# Substitutions in a minibinder designed against SecA

Target, preprotein translocase subunit SecA from Lysinibacillus endophyticus (possibly a single domain): MYAVHFYEKNNLILSQLLNEVPLEGAAIKIKGRKGTVLSVTDVDGYRYHIAVELEVKKKQAPVLSALDKKKRR

Starting design, a 94-residue minibinder: SSKSIDEIIEEAAEELEKYLEKQYDKSEVGKEVKKILKKMIKIVKSLIKKKRIEDLAKTVNEVIENNADEKHREIITEALVYFIVKILKALKNN

The site on the target is built from strand residues Y2, A3, H5, L12, S15, Q16, L17 and R47, with M1, N19, K31, G45 and Y46 in loops. The binder meets it with helices 3 and 4. All structures and outcomes here come from computational predictions of the interface, not from measurement.

Each mutant carries one substitution and is compared with the baseline, the best design up to that point. Residues are numbered along each chain.

## 1. A57→M

A57→M in the binder is predicted to weaken binding to the target. In helix 3, the small A57 rests against target L17. Methionine leaves L17 and reaches target M1, L18 and N19, while binder V81 loses its own contact with M1. The longer side chain appears to disturb a close fit that its new contacts do not make up for. The starting design remains the baseline.

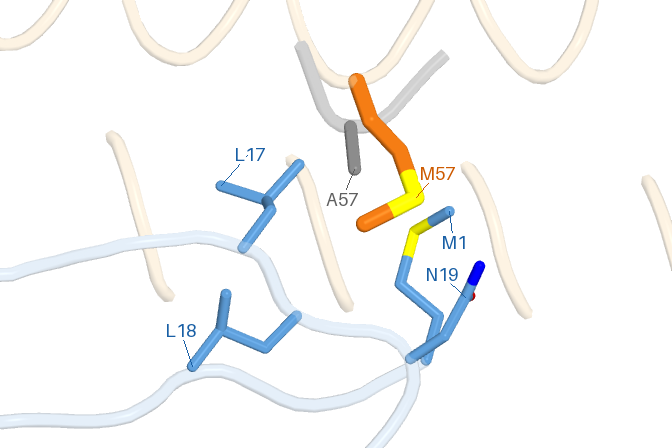
A57→M beside target M1, L17, L18 and N19, with the old side chain in gray, the new one in orange and target residues in blue. These views use one predicted model apiece and draw its polar contacts as dashes; some don't hold up in repeat predictions, and the text doesn't count them.

## 2. L80→V

For the L80→V mutant, predicted binding shows a gain over the baseline. L80, in helix 4, only grazes target L17, whereas valine sits firmly against it. Elsewhere, binder K89 gains a hydrogen bond to target Y46. A shorter hydrophobic side chain may let the helix settle more closely onto the target. L80→V is carried forward.

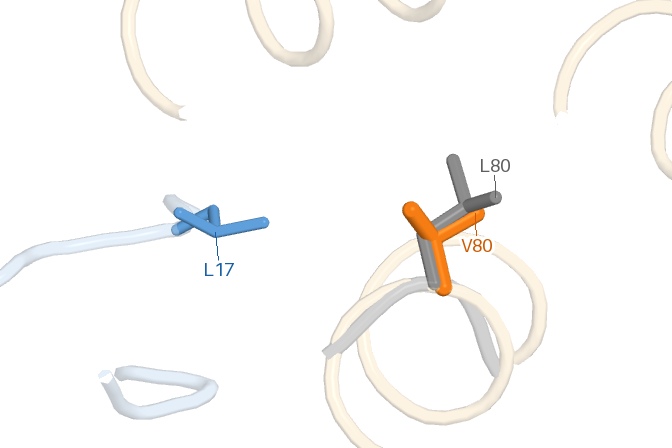
L80→V next to target L17.

## 3. T77→V

The T77→V mutant looks like neither a better nor a worse binder than the baseline in the model. Both side chains lie against target A3, S15, Q16 and L17 from the same spot on helix 4. Valine has nearly the shape of threonine but no hydroxyl, which suggests that shape matters more than polarity here. T77 stays.

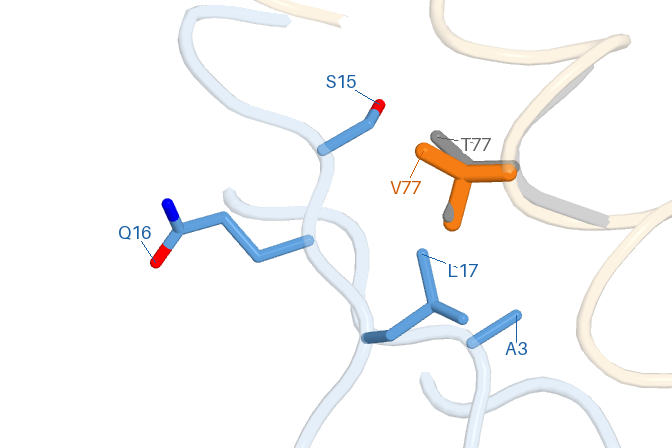
T77→V among target A3, S15, Q16 and L17.

## 4. A57→I

A57→I is predicted to weaken binding sharply. Isoleucine gives up the contact that alanine makes with target L17 and touches M1 and N19 instead. Binder E65 gains a salt bridge to target K31, but binder E74 comes away from target L12. As with methionine, the likely problem is too much bulk for this part of helix 3. A57 is kept.

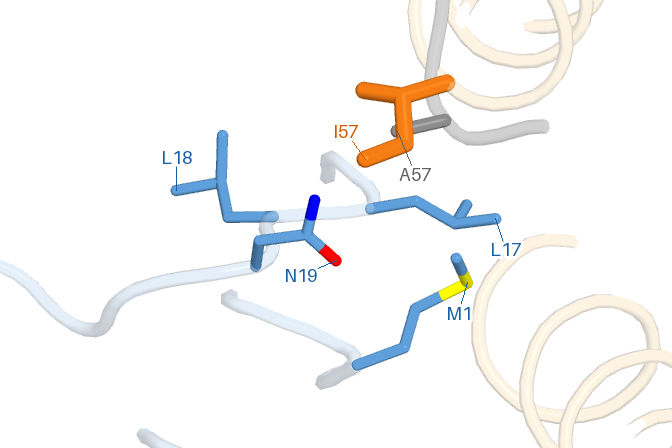
A57→I with target M1, L17, L18 and N19.

## 5. N61→Y

Computed binding for the N61→Y mutant falls far below the baseline. N61, in helix 3, nestles against target Q16 and L17, hydrogen bonding to Q16 and to the L17 backbone. With tyrosine, the model cannot place the binder reliably, so there are no new contacts to interpret. A large ring probably cannot reproduce the short-range bonds of the asparagine amide. The substitution is dropped.

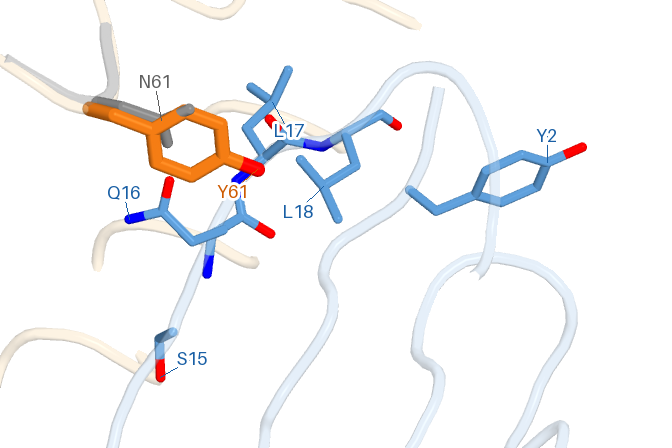
N61→Y, with the mutant laid onto the earlier design's pose, near target Y2, S15, Q16, L17 and L18.

## 6. V85→L

The V85→L mutant is expected to bind about as well as the baseline. Valine and leucine both lean on target Y46 from helix 4, and the mutant loses the hydrogen bond between binder K89 and that tyrosine. A little more hydrophobic bulk seems to bring no net benefit. The baseline is unchanged.

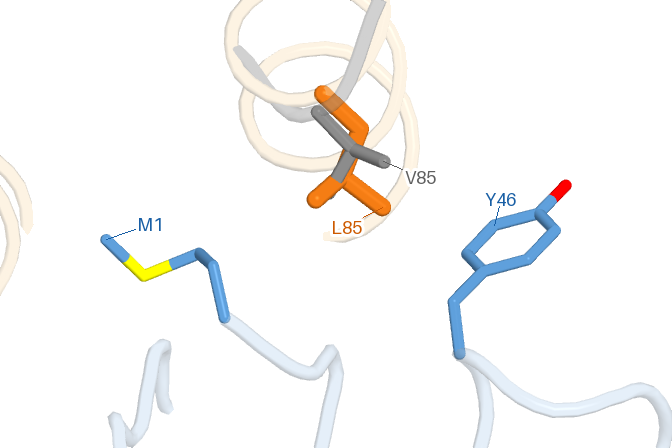
V85→L near target M1 and Y46.

## 7. N61→H

N61→H causes a large drop in predicted binding. The complex again has no dependable arrangement to set against the bonds that N61 makes with target Q16 and the L17 backbone. Histidine can donate and accept hydrogen bonds, so polarity alone appears insufficient. Taken with tyrosine, this suggests that the position depends on the size and geometry of asparagine, which is retained.

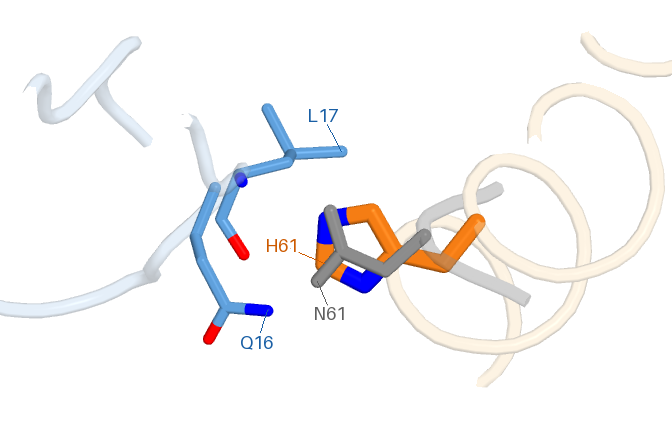
N61→H beside target Q16 and L17.

## 8. V81→I

For the V81→I mutant, the prediction is a loss relative to the baseline. V81, in helix 4, fits against target Y2, A3 and L17. Isoleucine keeps A3 and L17 but trades Y2 for S15, and the binder shifts on the target.

In the new position, binder L88 meets target Y46 and binder K89 forms a salt bridge with target D44. However, binder N61 no longer lies snugly against target Q16 and L17, and binder E74 loses target H5. One extra carbon seems enough to unseat the center of the interface. V81 stays.

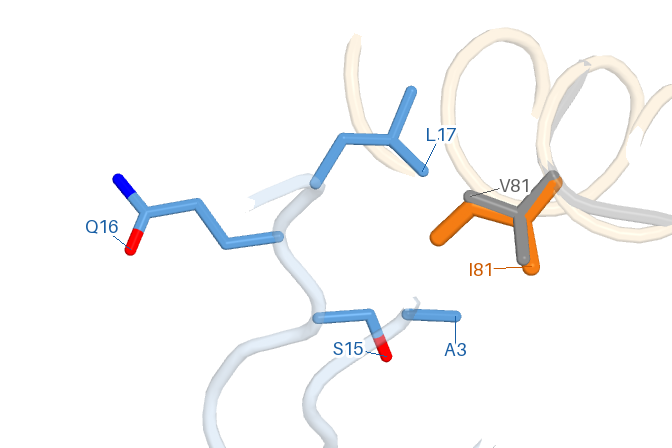
V81→I, with the old binder laid onto the new pose, among target A3, S15, Q16 and L17.

## 9. K26→N

The K26→N mutant looks level with the baseline in predicted binding. The position is in a binder loop, where neither lysine nor asparagine makes a lasting contact with the target. That fits with the lost charge having little effect. The substitution is not adopted.

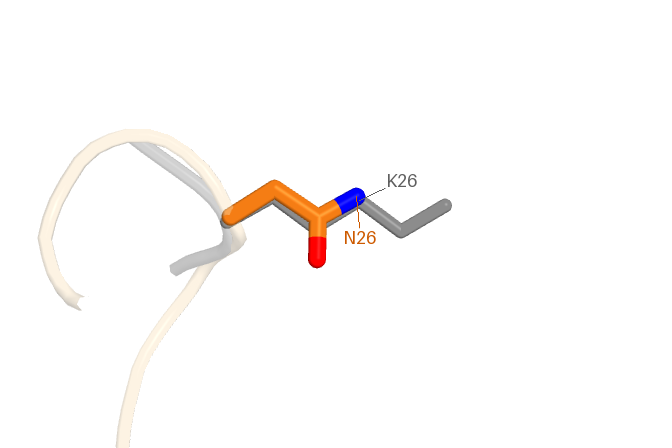
K26→N, with no target residue close enough to be drawn.

## 10. E78→K

E78→K is predicted to weaken binding severely. E78, in helix 4, lies against target H5 and R47, making a hydrogen bond to the histidine and a salt bridge to the arginine. The lysine mutant cannot be positioned on the target with confidence. Reversing the charge presumably replaces attraction to R47 with repulsion. E78 is kept.

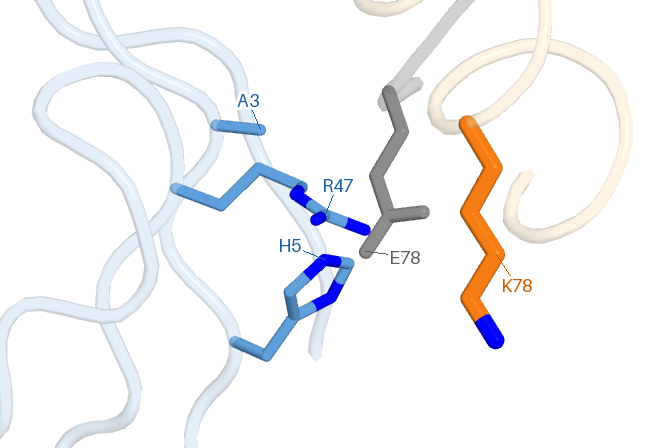
E78→K with target A3, H5 and R47.

## 11. E74→P

Modelled binding for the E74→P mutant shows a large gain over the baseline. E74, early in helix 4, touches target H5 and L12, and proline keeps only L12. These contacts alone do not explain the result. The compact, nonpolar ring may suit the leucine better than a charged side chain does, or it may stiffen the local backbone. E74→P joins L80→V in the baseline.

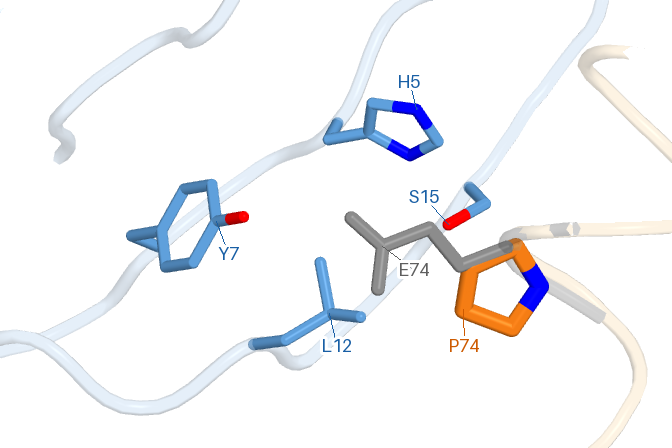
E74→P near target H5, Y7, L12 and S15.

## 12. Q23→W

The Q23→W mutant looks like a worse binder than the baseline in the model. Q23 sits in helix 1 at the edge of the interface and just brushes target R47. Tryptophan does no more than that despite its size, so the contacts leave the loss unexplained. Q23 stays.

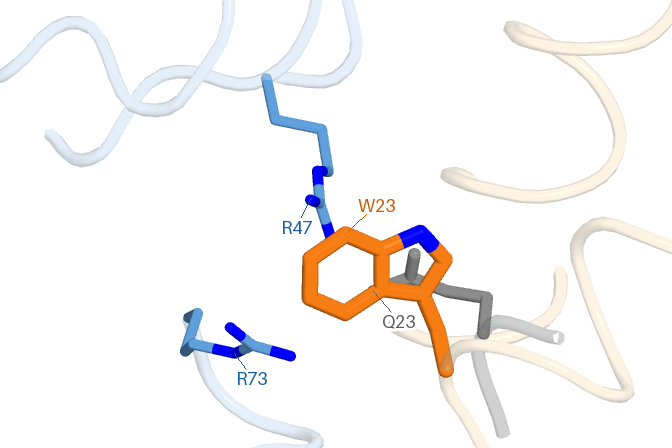
Q23→W with target R47 and target R73.

## 13. R73→I

R73→I in the binder leaves predicted binding much as it is. From helix 4, both arginine and isoleucine make only glancing contact with target S15. The position seems too peripheral for a switch from charged to hydrophobic to matter. The baseline is unchanged.

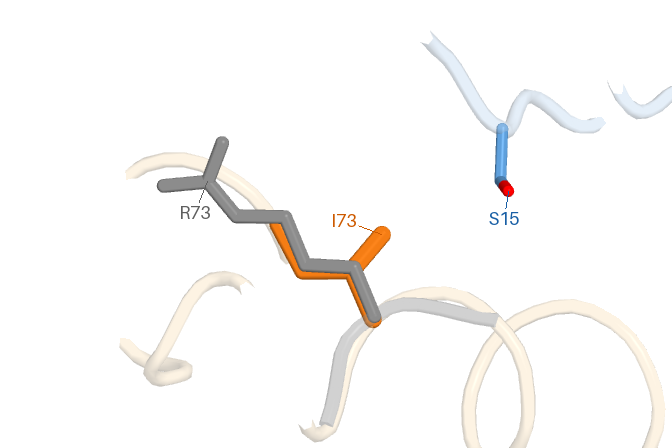
Binder R73→I beside target S15.

## 14. Q23→K

For the Q23→K mutant, computed binding is weaker than the baseline. Where glutamine only skims target R47, lysine puts a positive charge near the positive arginine. Repulsion may contribute, but uncharged tryptophan also loses ground here, so charge is unlikely to be the whole explanation for the preference for glutamine. Q23 is kept.

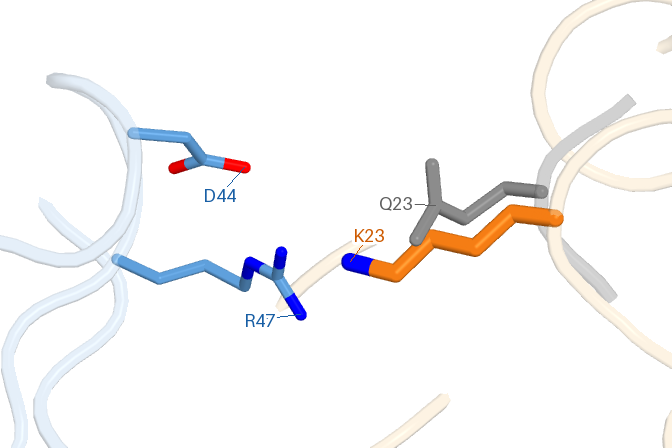
Q23→K near target D44 and R47.

## 15. E78→D

The E78→D mutant is expected to bind neither better nor worse than the baseline. Aspartate preserves the hydrogen bond to target H5 and the salt bridge to R47, although the shorter side chain no longer rests against H5. Set beside the lysine result, this suggests that the negative charge matters more than the length of the side chain carrying it. E78 remains.

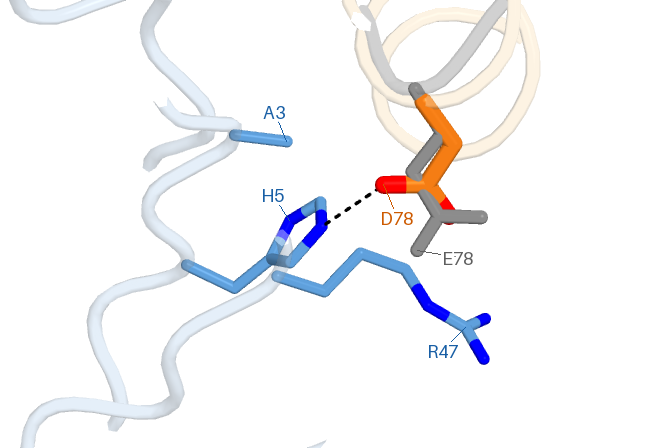
E78→D with target A3, H5 and R47.

## 16. V85→R

V85→R is predicted to strengthen binding. In the current baseline, V85 makes only slight contact with target M1. Arginine extends from helix 4 to hydrogen bond with the M1 backbone and also lies against target Y46. Leucine reached Y46 without a gain in an earlier baseline, so the added hydrogen bond is a plausible source of the improvement. V85→R is carried forward.

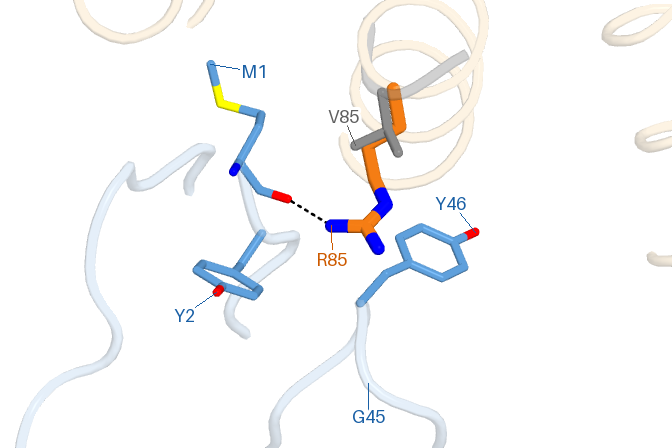
V85→R among target M1, Y2, G45 and Y46.

## 17. E54→R

For the E54→R mutant, the prediction is parity with the baseline. Although the position is in helix 3, neither side chain engages the target consistently. The charge reversal probably has little effect because there is no partner to gain or lose. E54 stays.

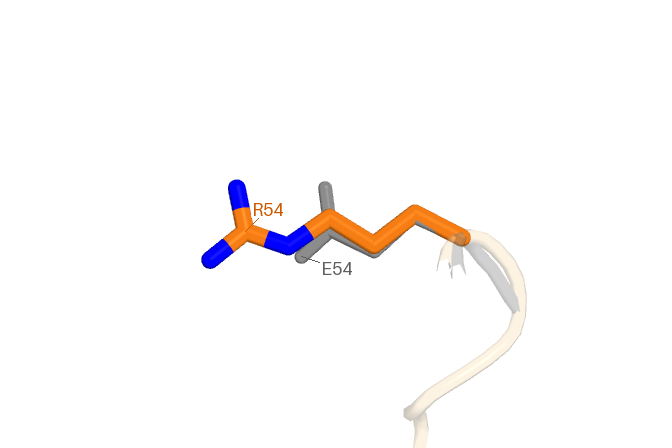
E54→R, with no target residue near enough to be shown.

## The final design

The best design combines L80→V, E74→P and V85→R: SSKSIDEIIEEAAEELEKYLEKQYDKSEVGKEVKKILKKMIKIVKSLIKKKRIEDLAKTVNEVIENNADEKHRPIITEAVVYFIRKILKALKNN

Its predicted binding is far better than that of the starting design, and its interface is modelled with confidence. Helices 3 and 4 still provide most of the contacts. Around them, binder Y19 hydrogen bonds to target Y46, binder Y82 rests against that same tyrosine, and binder E70 forms a salt bridge with target K31.

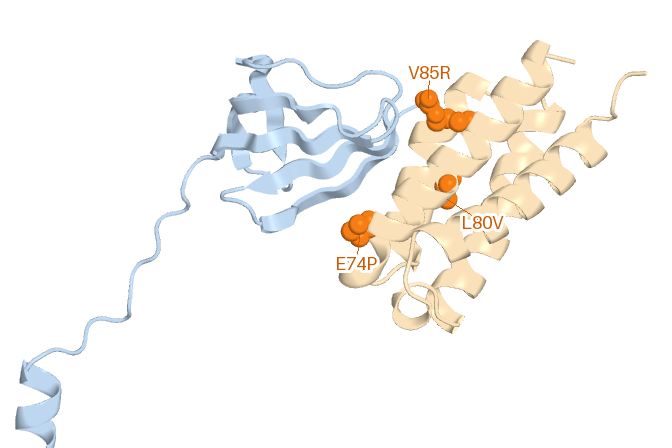
The whole final complex, with the target in pale blue, the binder in pale orange and the side chains that differ from the start as orange spheres.

## What this target wants from a binder

The predictions favor compact side chains around target L17 and its neighbors. On the binder, that means alanine at 57, valine at 80 and 81, and threonine or valine at 77, with V60 and I84 completing the hydrophobic surface against target L17 and M1.

They also favor well-matched polar groups: asparagine at binder position 61 for the backbone of target L17, and glutamate or aspartate at 78 for target H5 and R47. Toward the edges, proline is preferred at 74, against target L12, and arginine at 85, where it reaches target Y46 and the M1 backbone. Binder positions 26, 54 and 73 appear indifferent to the substitutions tried.

The changes to avoid, according to the predictions, are extra bulk at binder positions 57 and 81, an aromatic ring at 61, a positive charge at 78, and tryptophan or lysine at 23.